Designing a nanobody against a bacterial alkaline-shock protein

The site on this alkaline-shock protein from Bacillota poses a problem of mixed chemistry. Its helices expose greasy valine, isoleucine and leucine side chains close to polar and charged ones. A binder has to cover the hydrophobic surface while giving any polar group it buries a partner to replace water.

The target sequence: MKKLLGNNTKGVTAYGDNVLFSIIQLATLEISGVDSLVGKGVKMNIAAGIVNVSVTIKVRADVSCADVAFRVQNNIKRTLETTTDFKAGTIDVNILGVEFKEYKDINTL

The starting nanobody: QVQLVESGGGLVQAGGSLRLSCAASGSTSGIRGMGWYRQAPGKQRELVAAITSSGKTLYADSVKGRFTLSRDNAKNTVYLQMNSLKPEDTAVYYCNVLVRRKYWGQGTQVTVSS

The predicted pose of the binder on its target:
């Protein structure tokens, strides 16, 4: 069965890029090791049924940045391609910072 | 495959409160996220609030501090407590659940009068 909103080259724009943004945000946040998004944390470009994504995150201090980035990339791709008719293009994961419990206070003291 | 039952909308004066609820039934194993979107006339549908299976939450900047999303996992139900309502909150509010695919409710109207 075809998804009701699966043809995002034309028809799904009625629900708008805001729904697509939120799908990518949720797919990023559900990954273990991701602490938070930086701001809205997502930029995207859609062309010819392909979604190119850049996410910006903070990760927990005790995780491999490369492992977290890989898992985020894979989950964004899978979520996009299972919930929409879009294909995932490039998925860049930018790690802006590492979150320690109160690490910011420690560093500023 | 997933049925969503929304309730709690209506007409309210500015500064007032409403509580929306959404119960999911059917093929609900493996729910990844639940939440609320809204669409005002002439505008795109936007996220209001959502919660992941791990309990992380998202709120639109325009509702932070005024709206609170909570979840009852045993009932597969989310509640949106909307306080300090403003006329710009007027919209159709749609429940949404993500399993393998996104499922949407029929929508509930929230109208905030001045």
């Amino acid at each position: 069965m075809k998804k009701l909103l699966g043809n995002n080259t034309k028809g799904v724009t009625a629900y708008g890029d805001n729904v697509l943004f939120s799908i990518i945000q949720l797919a990023t946040l559900e990954i273990s090791g991701v602490d938070s998004l930086v701001g809205k944390g997502v930029k995207m470009n859609i062309a010819a049924g392909i979604v190119n994504v850049s996410v910006t995150i903070k990760v927990r201090a005790d995780v491999s940045c490369a492992d977290v980035a890989f898992r985020v990339q894979n989950n964004i791709k899978r979520t996009l391609e299972t919930t929409t008719d879009f294909k995932a293009g490039t998925i860049d994961v930018n790690i802006l910072g590492v979150e320690f419990k109160e690490y910011k206070d420690i560093n500023t003291l | 495959q997933v049925q969503l039952v929304e309730s709690g909308g209506g007409l309210v004066q500015a500064g007032g409160s409403l509580r929306l609820s959404c119960a999911a039934s059917g093929s609900t194993s493996g729910i990844r996220g639940m939440g609320w979107y809204r669409q005002a006339p002439g505008k795109q549908r936007e996220l209001v609030a959502a919660i992941t299976s791990s309990g992380k939450t998202l709120y639109a900047d325009s509702v932070k501090g005024r709206f609170t999303l909570s979840r009852d996992n045993a009932k597969n139900t989310v509640y949106l407590q909307m306080n300090s309502l403003k006329p710009e909150d007027t919209a159709v509010y749609y429940c949404n659940v993500l399993v393998r695919r996104k499922y949407w409710g029929q929508g509930t109207q929230v109208t905030v009068s001045s």

Numbering is sequential along each chain, without an antibody scheme. All structures and binding effects here are computed, and experiments would be needed to confirm them. Each mutant is made from the best design so far and compared with it. Substitutions are always in the nanobody, whose three variable loops are CDR1, CDR2 and CDR3.

Q: What does L58W do in CDR2, where Leu58 rests against the target's Gln25, Leu26 and Leu29?

A: Computed binding goes down sharply, and the starting design stays. The mutant has no reliable placement on the target. Tryptophan is hydrophobic too, but its broad, rigid ring may not fit where leucine does.

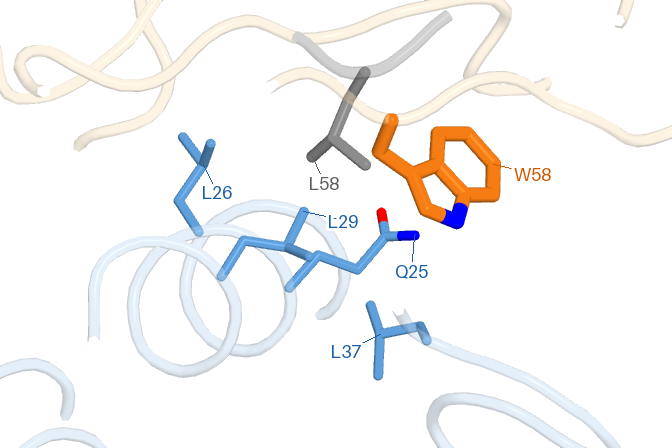
L58W beside target Gln25, Leu26 and Leu29, with the old side chain gray, the new one orange and target residues blue. These views use one predicted model apiece and draw its polar contacts as dashes; some don't hold up in repeat predictions, and the text doesn't count them.

Q: Arg32 in CDR1 forms a salt bridge with target Glu30 and hydrogen bonds with Asn75 and Thr79, while Ala50 in CDR2 contacts target Leu26. How does R32K+A50L fare?

A: The pair is strongly disfavored by the calculation and is dropped. The modelled complex is too uncertain to show new contacts. Lysine may miss arginine's hydrogen bonds, or leucine may crowd Leu26, but this mutant alone cannot separate the two.

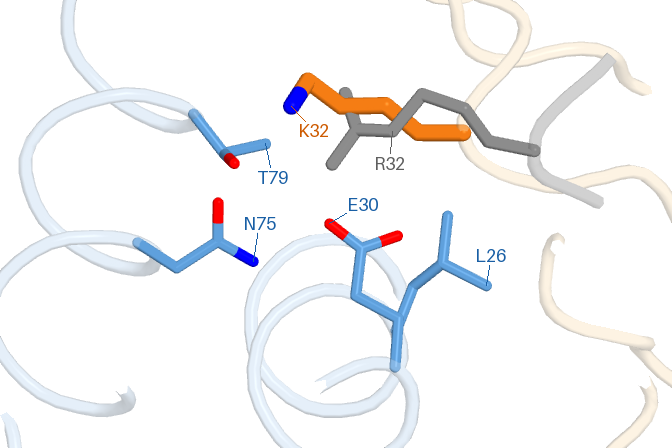
R32K with target Leu26, Glu30, Asn75 and Thr79.

Q: What about L58G+R100K, which changes the leucine against target Gln25, Leu26 and Leu29, and a CDR3 arginine whose backbone hydrogen-bonds to target Thr82?

A: Predicted affinity decreases greatly, with no dependable binding geometry, so neither is kept. Glycine removes a hydrophobic side chain altogether, whereas lysine could still offer the backbone bond. That makes L58G the likelier cause, though it is not tested alone.

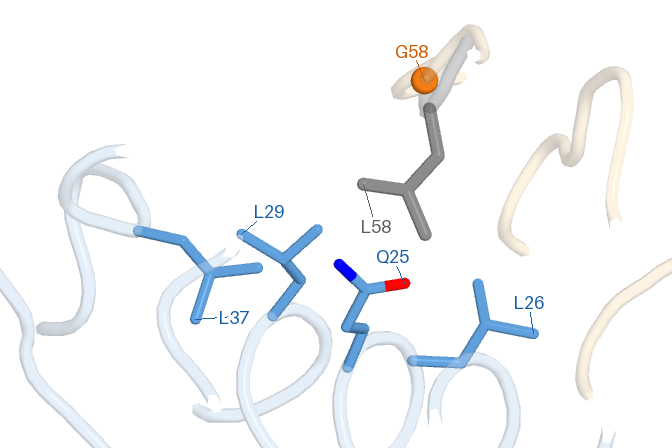
L58G laid onto the earlier design's pose, with target Gln25, Leu26 and Leu29.

Q: What happens with R32K by itself, at the arginine that reaches target Glu30, Asn75 and Thr79?

A: Computed binding goes down and the placement is again uncertain, so Arg32 stays. Charge alone seems insufficient: arginine's flat guanidinium group can spread hydrogen bonds over neighboring partners in a way lysine's amine cannot. The loss is smaller than with R32K+A50L, suggesting that Leu50 adds a penalty of its own.

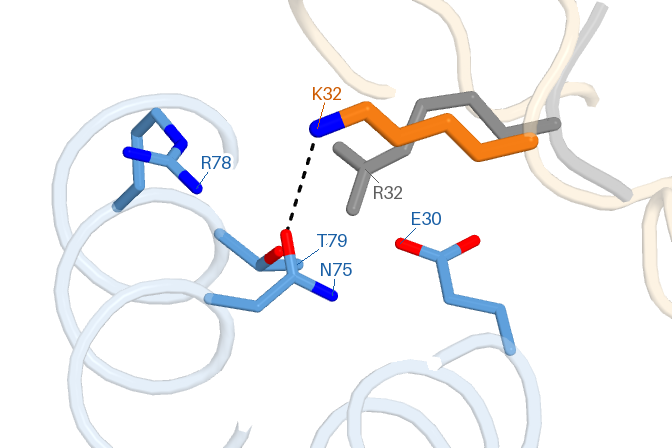
R32K with target Glu30, Asn75, Arg78 and Thr79.

Q: R32S+L98V replaces that same partner of Glu30, along with Leu98 in CDR3, which only grazes target Thr79 and Thr83. What follows?

A: The calculation disfavors it heavily and cannot settle how it sits, so it is discarded. Serine has neither the charge nor the reach of arginine, which probably matters, but the share due to Val98 is unknown.

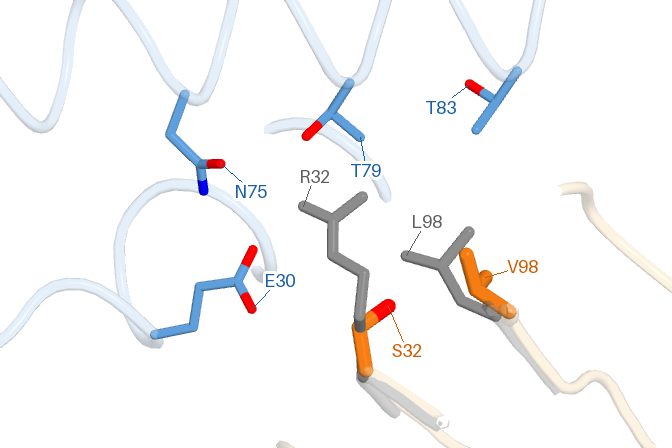
R32S+L98V laid onto the earlier design's pose, with target Glu30, Asn75, Thr79 and Thr83.

Q: Thr52 in CDR2 brushes target Leu26, and Arg101 in CDR3 lightly touches target Thr82 and Thr83. What is the effect of T52K+R101K?

A: There is a large decrease in predicted affinity, and both are dropped. No trustworthy complex emerges, and such faint original contacts explain little. One possibility is that Lys52 forces a long, charged side chain against hydrophobic Leu26.

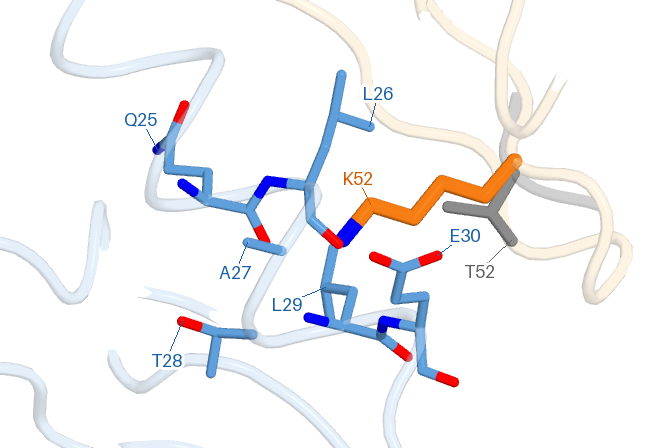
T52K laid onto the earlier design's pose, with the target stretch from Gln25 to Glu30.

Q: Lys56 in CDR2 lies against target Leu29 and hydrogen-bonds to the backbone of Leu29 and Val34. How does K56W compare?

A: Computed binding goes down steeply, with no credible docking arrangement, and the starting design remains the best so far. Lysine likely suits this spot because its flexible chain covers Leu29 while its amine reaches backbone carbonyls. Tryptophan would struggle to do both.

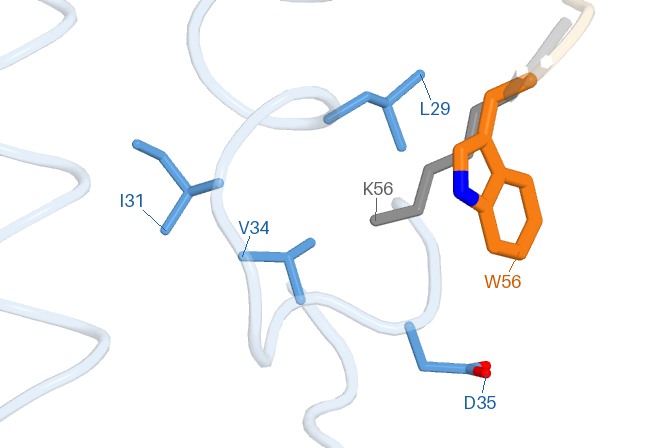
K56W laid onto the earlier design's pose, with target Leu29, Ile31, Val34 and Asp35.

Q: What comes of T28V+R100V, given that Thr28 in CDR1 has no lasting target contact and Arg100 bonds to target Thr82 through its backbone?

A: Predicted affinity increases, and both substitutions are carried forward. Val28 still makes no steady contact, and Val100 only skims target Thr83, the bond to Thr82 being lost. The nanobody shifts, bringing its Leu98 against target Leu26. That added hydrophobic contact may explain the gain, but neither substitution can be credited separately.

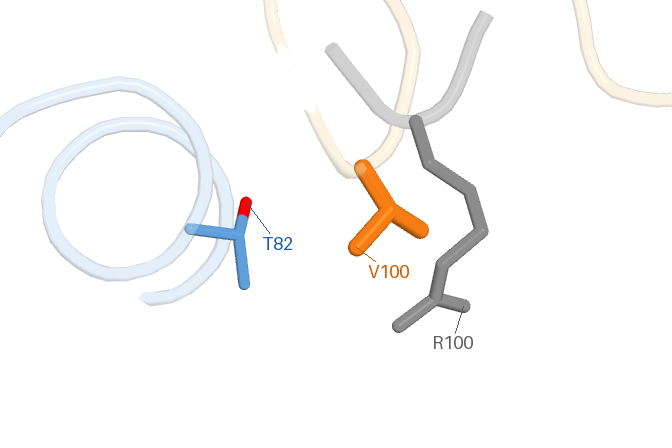
R100V with target Thr82.

Q: In this design Arg32 keeps its bonds to target Glu30, Asn75 and Thr79, and also lies near the like charge of target Arg78. What does R32Y do?

A: It is disfavored by the calculation and not kept, and its position on the target is doubtful. Tyrosine would remove any repulsion from Arg78, but it cannot form a salt bridge with Glu30, which appears to matter more.

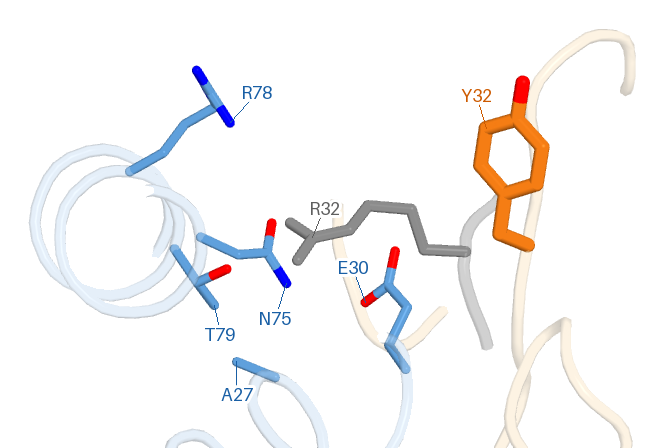
R32Y with target Glu30, Asn75, Arg78 and Thr79.

Q: Neither Gly33 in CDR1 nor Arg101 in CDR3 now touches the target consistently. What happens with G33Y+R101D?

A: Computed binding goes up substantially, making this the best design so far. Tyr33 lies against target Leu26, and Asp101 lightly meets target Thr82 and Thr83. As the nanobody repositions, Arg32 loses its bond to Asn75 and Leu98 leaves Leu26. Either the ring's cover of Leu26 or the charge reversal could be responsible, or both.

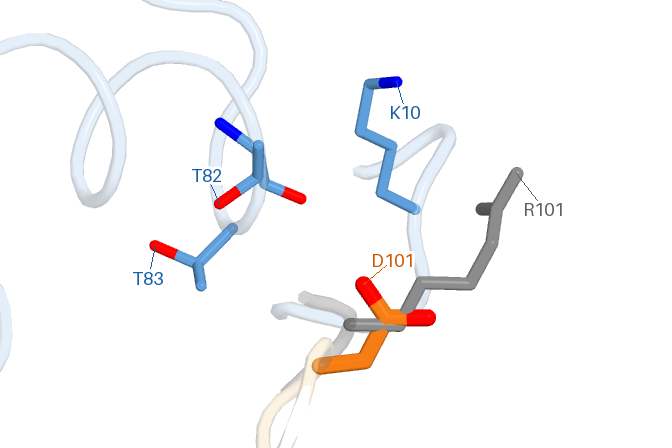
R101D with target Lys10, Thr82 and Thr83.

Q: What does the reversion D101R do, with Tyr33 retained and the aspartate at the edge of target Thr82 and Thr83 replaced?

A: Predicted affinity decreases, so Asp101 stays. Arg101 merely grazes target Thr9, and Arg32 no longer nestles against Thr79. This isolates a contribution from the aspartate. Its direct contacts are slight, so the reason may be electrostatic, with nearby target Lys10 preferring a negative neighbor.

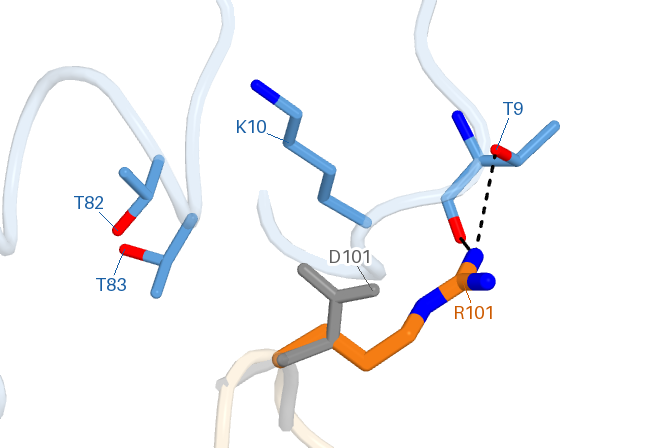
D101R with target Thr9, Lys10, Thr82 and Thr83.

Q: Lys56 now bonds to the backbone of target Leu29, Ile31 and Val34, while still resting on Leu29. How does K56R fare?

A: The calculation disfavors it, and lysine is retained. Arg56 bonds to the backbone of Leu29, Val34 and Asp35, giving up Ile31 and the close fit against Leu29, while Leu98 gains contact with target Thr83. Lysine's compact amine may fit this cluster of carbonyls better than the wider guanidinium.

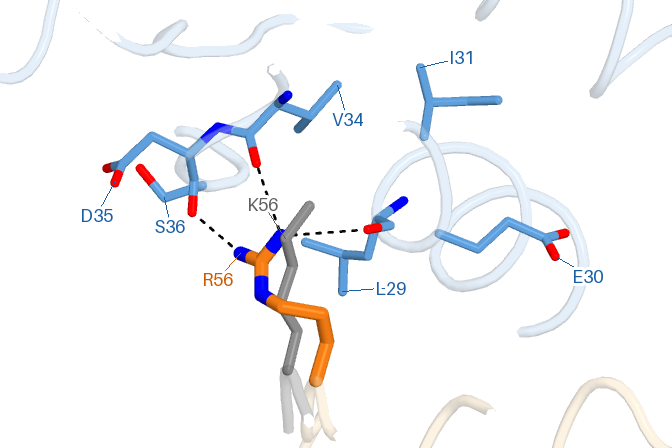
K56R with target Leu29, Ile31, Val34 and Asp35.

Q: What about R32V+K56R, which changes both the arginine held by target Glu30 and Thr79 and the lysine at that backbone cluster?

A: Computed binding goes down a long way, and the pair is dropped. Val32 makes no steady contact, while Arg56 bonds to the same backbone groups as in the single mutant and does rest on Leu29. The nanobody shifts: Thr52 and Leu98 gain contacts, but Tyr37, Arg45 and Lys102 lose their close fit to target Ser22, Val19 and Ile23, respectively. The decline exceeds that of K56R alone, pointing again to Arg32 as an anchor.

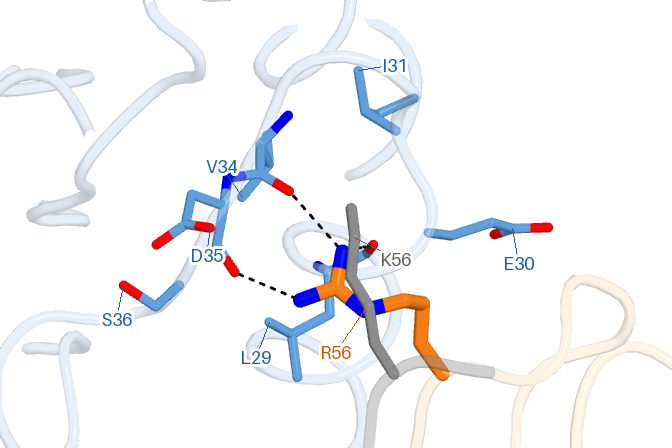
K56R with target Leu29, Glu30, Ile31, Val34 and Asp35.

Q: Lys102 in CDR3 leans on target Ile23. What is the result of K102P?

A: This mutant is favored by the calculation and becomes the best design so far. Pro102 itself has no persistent target contact. The nanobody resettles so that Tyr33 lies against Glu30 and hydrogen-bonds to it and to the backbone of target Ala27. Meanwhile Tyr37 loses its hydrogen bond to Ser22, and Lys56 its bond to Ile31. The benefit is probably indirect, perhaps from stiffening CDR3 or removing a charge beside hydrophobic Ile23.

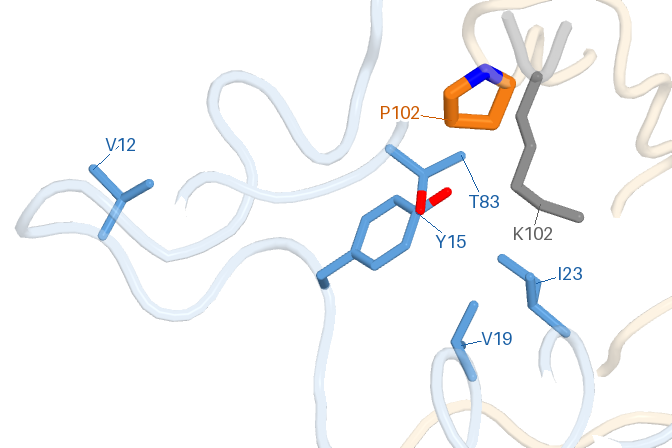
K102P with target Val19, Ile23 and Thr83.

Q: Arg32 still forms its salt bridge with target Glu30 and its hydrogen bond with Thr79. What does R32N do?

A: Predicted affinity decreases markedly, so arginine remains. In a shifted complex, Asn32 hydrogen-bonds to Glu30 but no longer engages Thr79. A short, neutral amide apparently cannot replace a long, charged side chain that links the two.

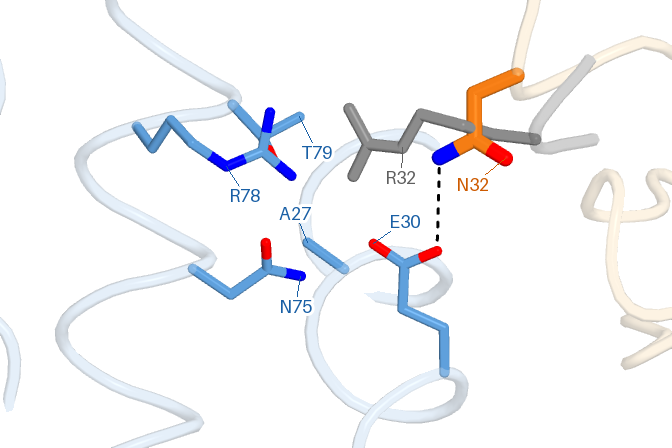
R32N with target Glu30, Asn75, Arg78 and Thr79.

Q: Thr57 in CDR2 makes only glancing contact with target Leu29. How does T57V compare?

A: Computed binding is essentially unchanged, and the substitution is not adopted. Val57 has no steady contact with the target. Exchanging a hydroxyl for a methyl probably matters little this far toward the margin of the interface.

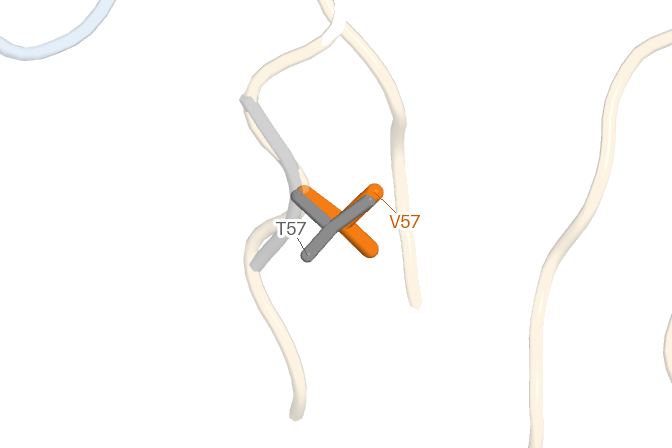
T57V, with no target residue close enough to be drawn.

Q: Tyr33 covers target Leu26 and Glu30 and hydrogen-bonds to Glu30 and the Ala27 backbone. What happens with Y33S?

A: Predicted affinity stays about level, and Tyr33 is retained. Ser33 only brushes Leu26, but the nanobody's Arg32, Thr52 and Val100 gain close contacts with target Glu30, Leu29 and Thr82, respectively. These may compensate for the ring. A residue with a rich set of contacts is not necessarily indispensable.

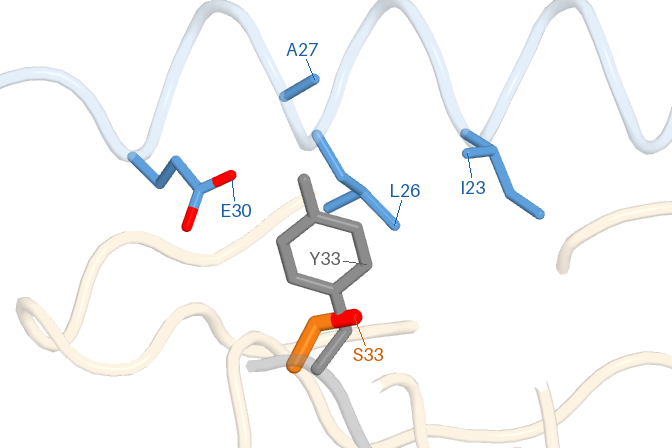
Y33S with target Ile23, Leu26, Ala27 and Glu30.

The best design overall carries T28V+G33Y+R100V+R101D+K102P. Its computed binding is far above that of the start, and its interface is modelled with confidence.

Its sequence: QVQLVESGGGLVQAGGSLRLSCAASGSVSGIRYMGWYRQAPGKQRELVAAITSSGKTLYADSVKGRFTLSRDNAKNTVYLQMNSLKPEDTAVYYCNVLVVDPYWGQGTQVTVSS

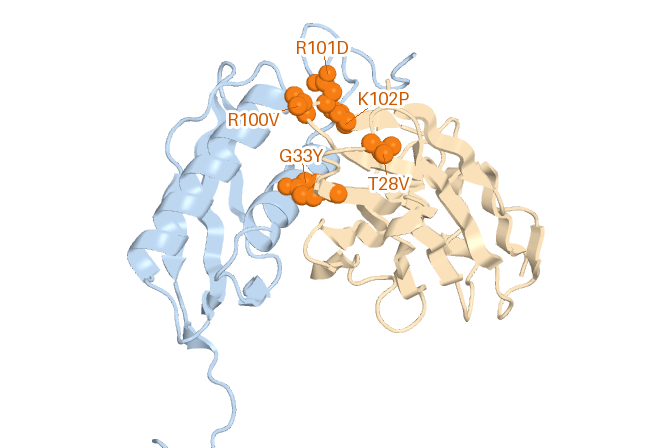
The whole final complex, with the target pale blue, the nanobody pale orange and side chains that differ from the start as orange spheres.

For this target, the predictions favor two positively charged anchors around a hydrophobic center. Arg32 links target Glu30 and Thr79, and every mutant replacing it is disfavored. Lys56 meets the backbone of target Leu29 and Val34 and is preferred to arginine or tryptophan. Between them, medium-sized Leu58 and small Ala50 cover the surface around target Leu26, while position 33 accepts tyrosine or serine.

The framework completes the modelled interface, though its positions were not varied. Tyr37, Arg45, Leu47 and Trp104 cover target Val19 and Ser22, Gln44 hydrogen-bonds to target Asn18, and Asp61 forms a salt bridge with target Lys40.

In CDR3, the predictions favor less positive charge: aspartate over arginine at 101, proline over lysine at 102, and valine at 100, tested only together with Val28. They argue against replacing either anchor or adding bulk at 50 or 58 and, less certainly, against glycine at 58 or lysine at 52.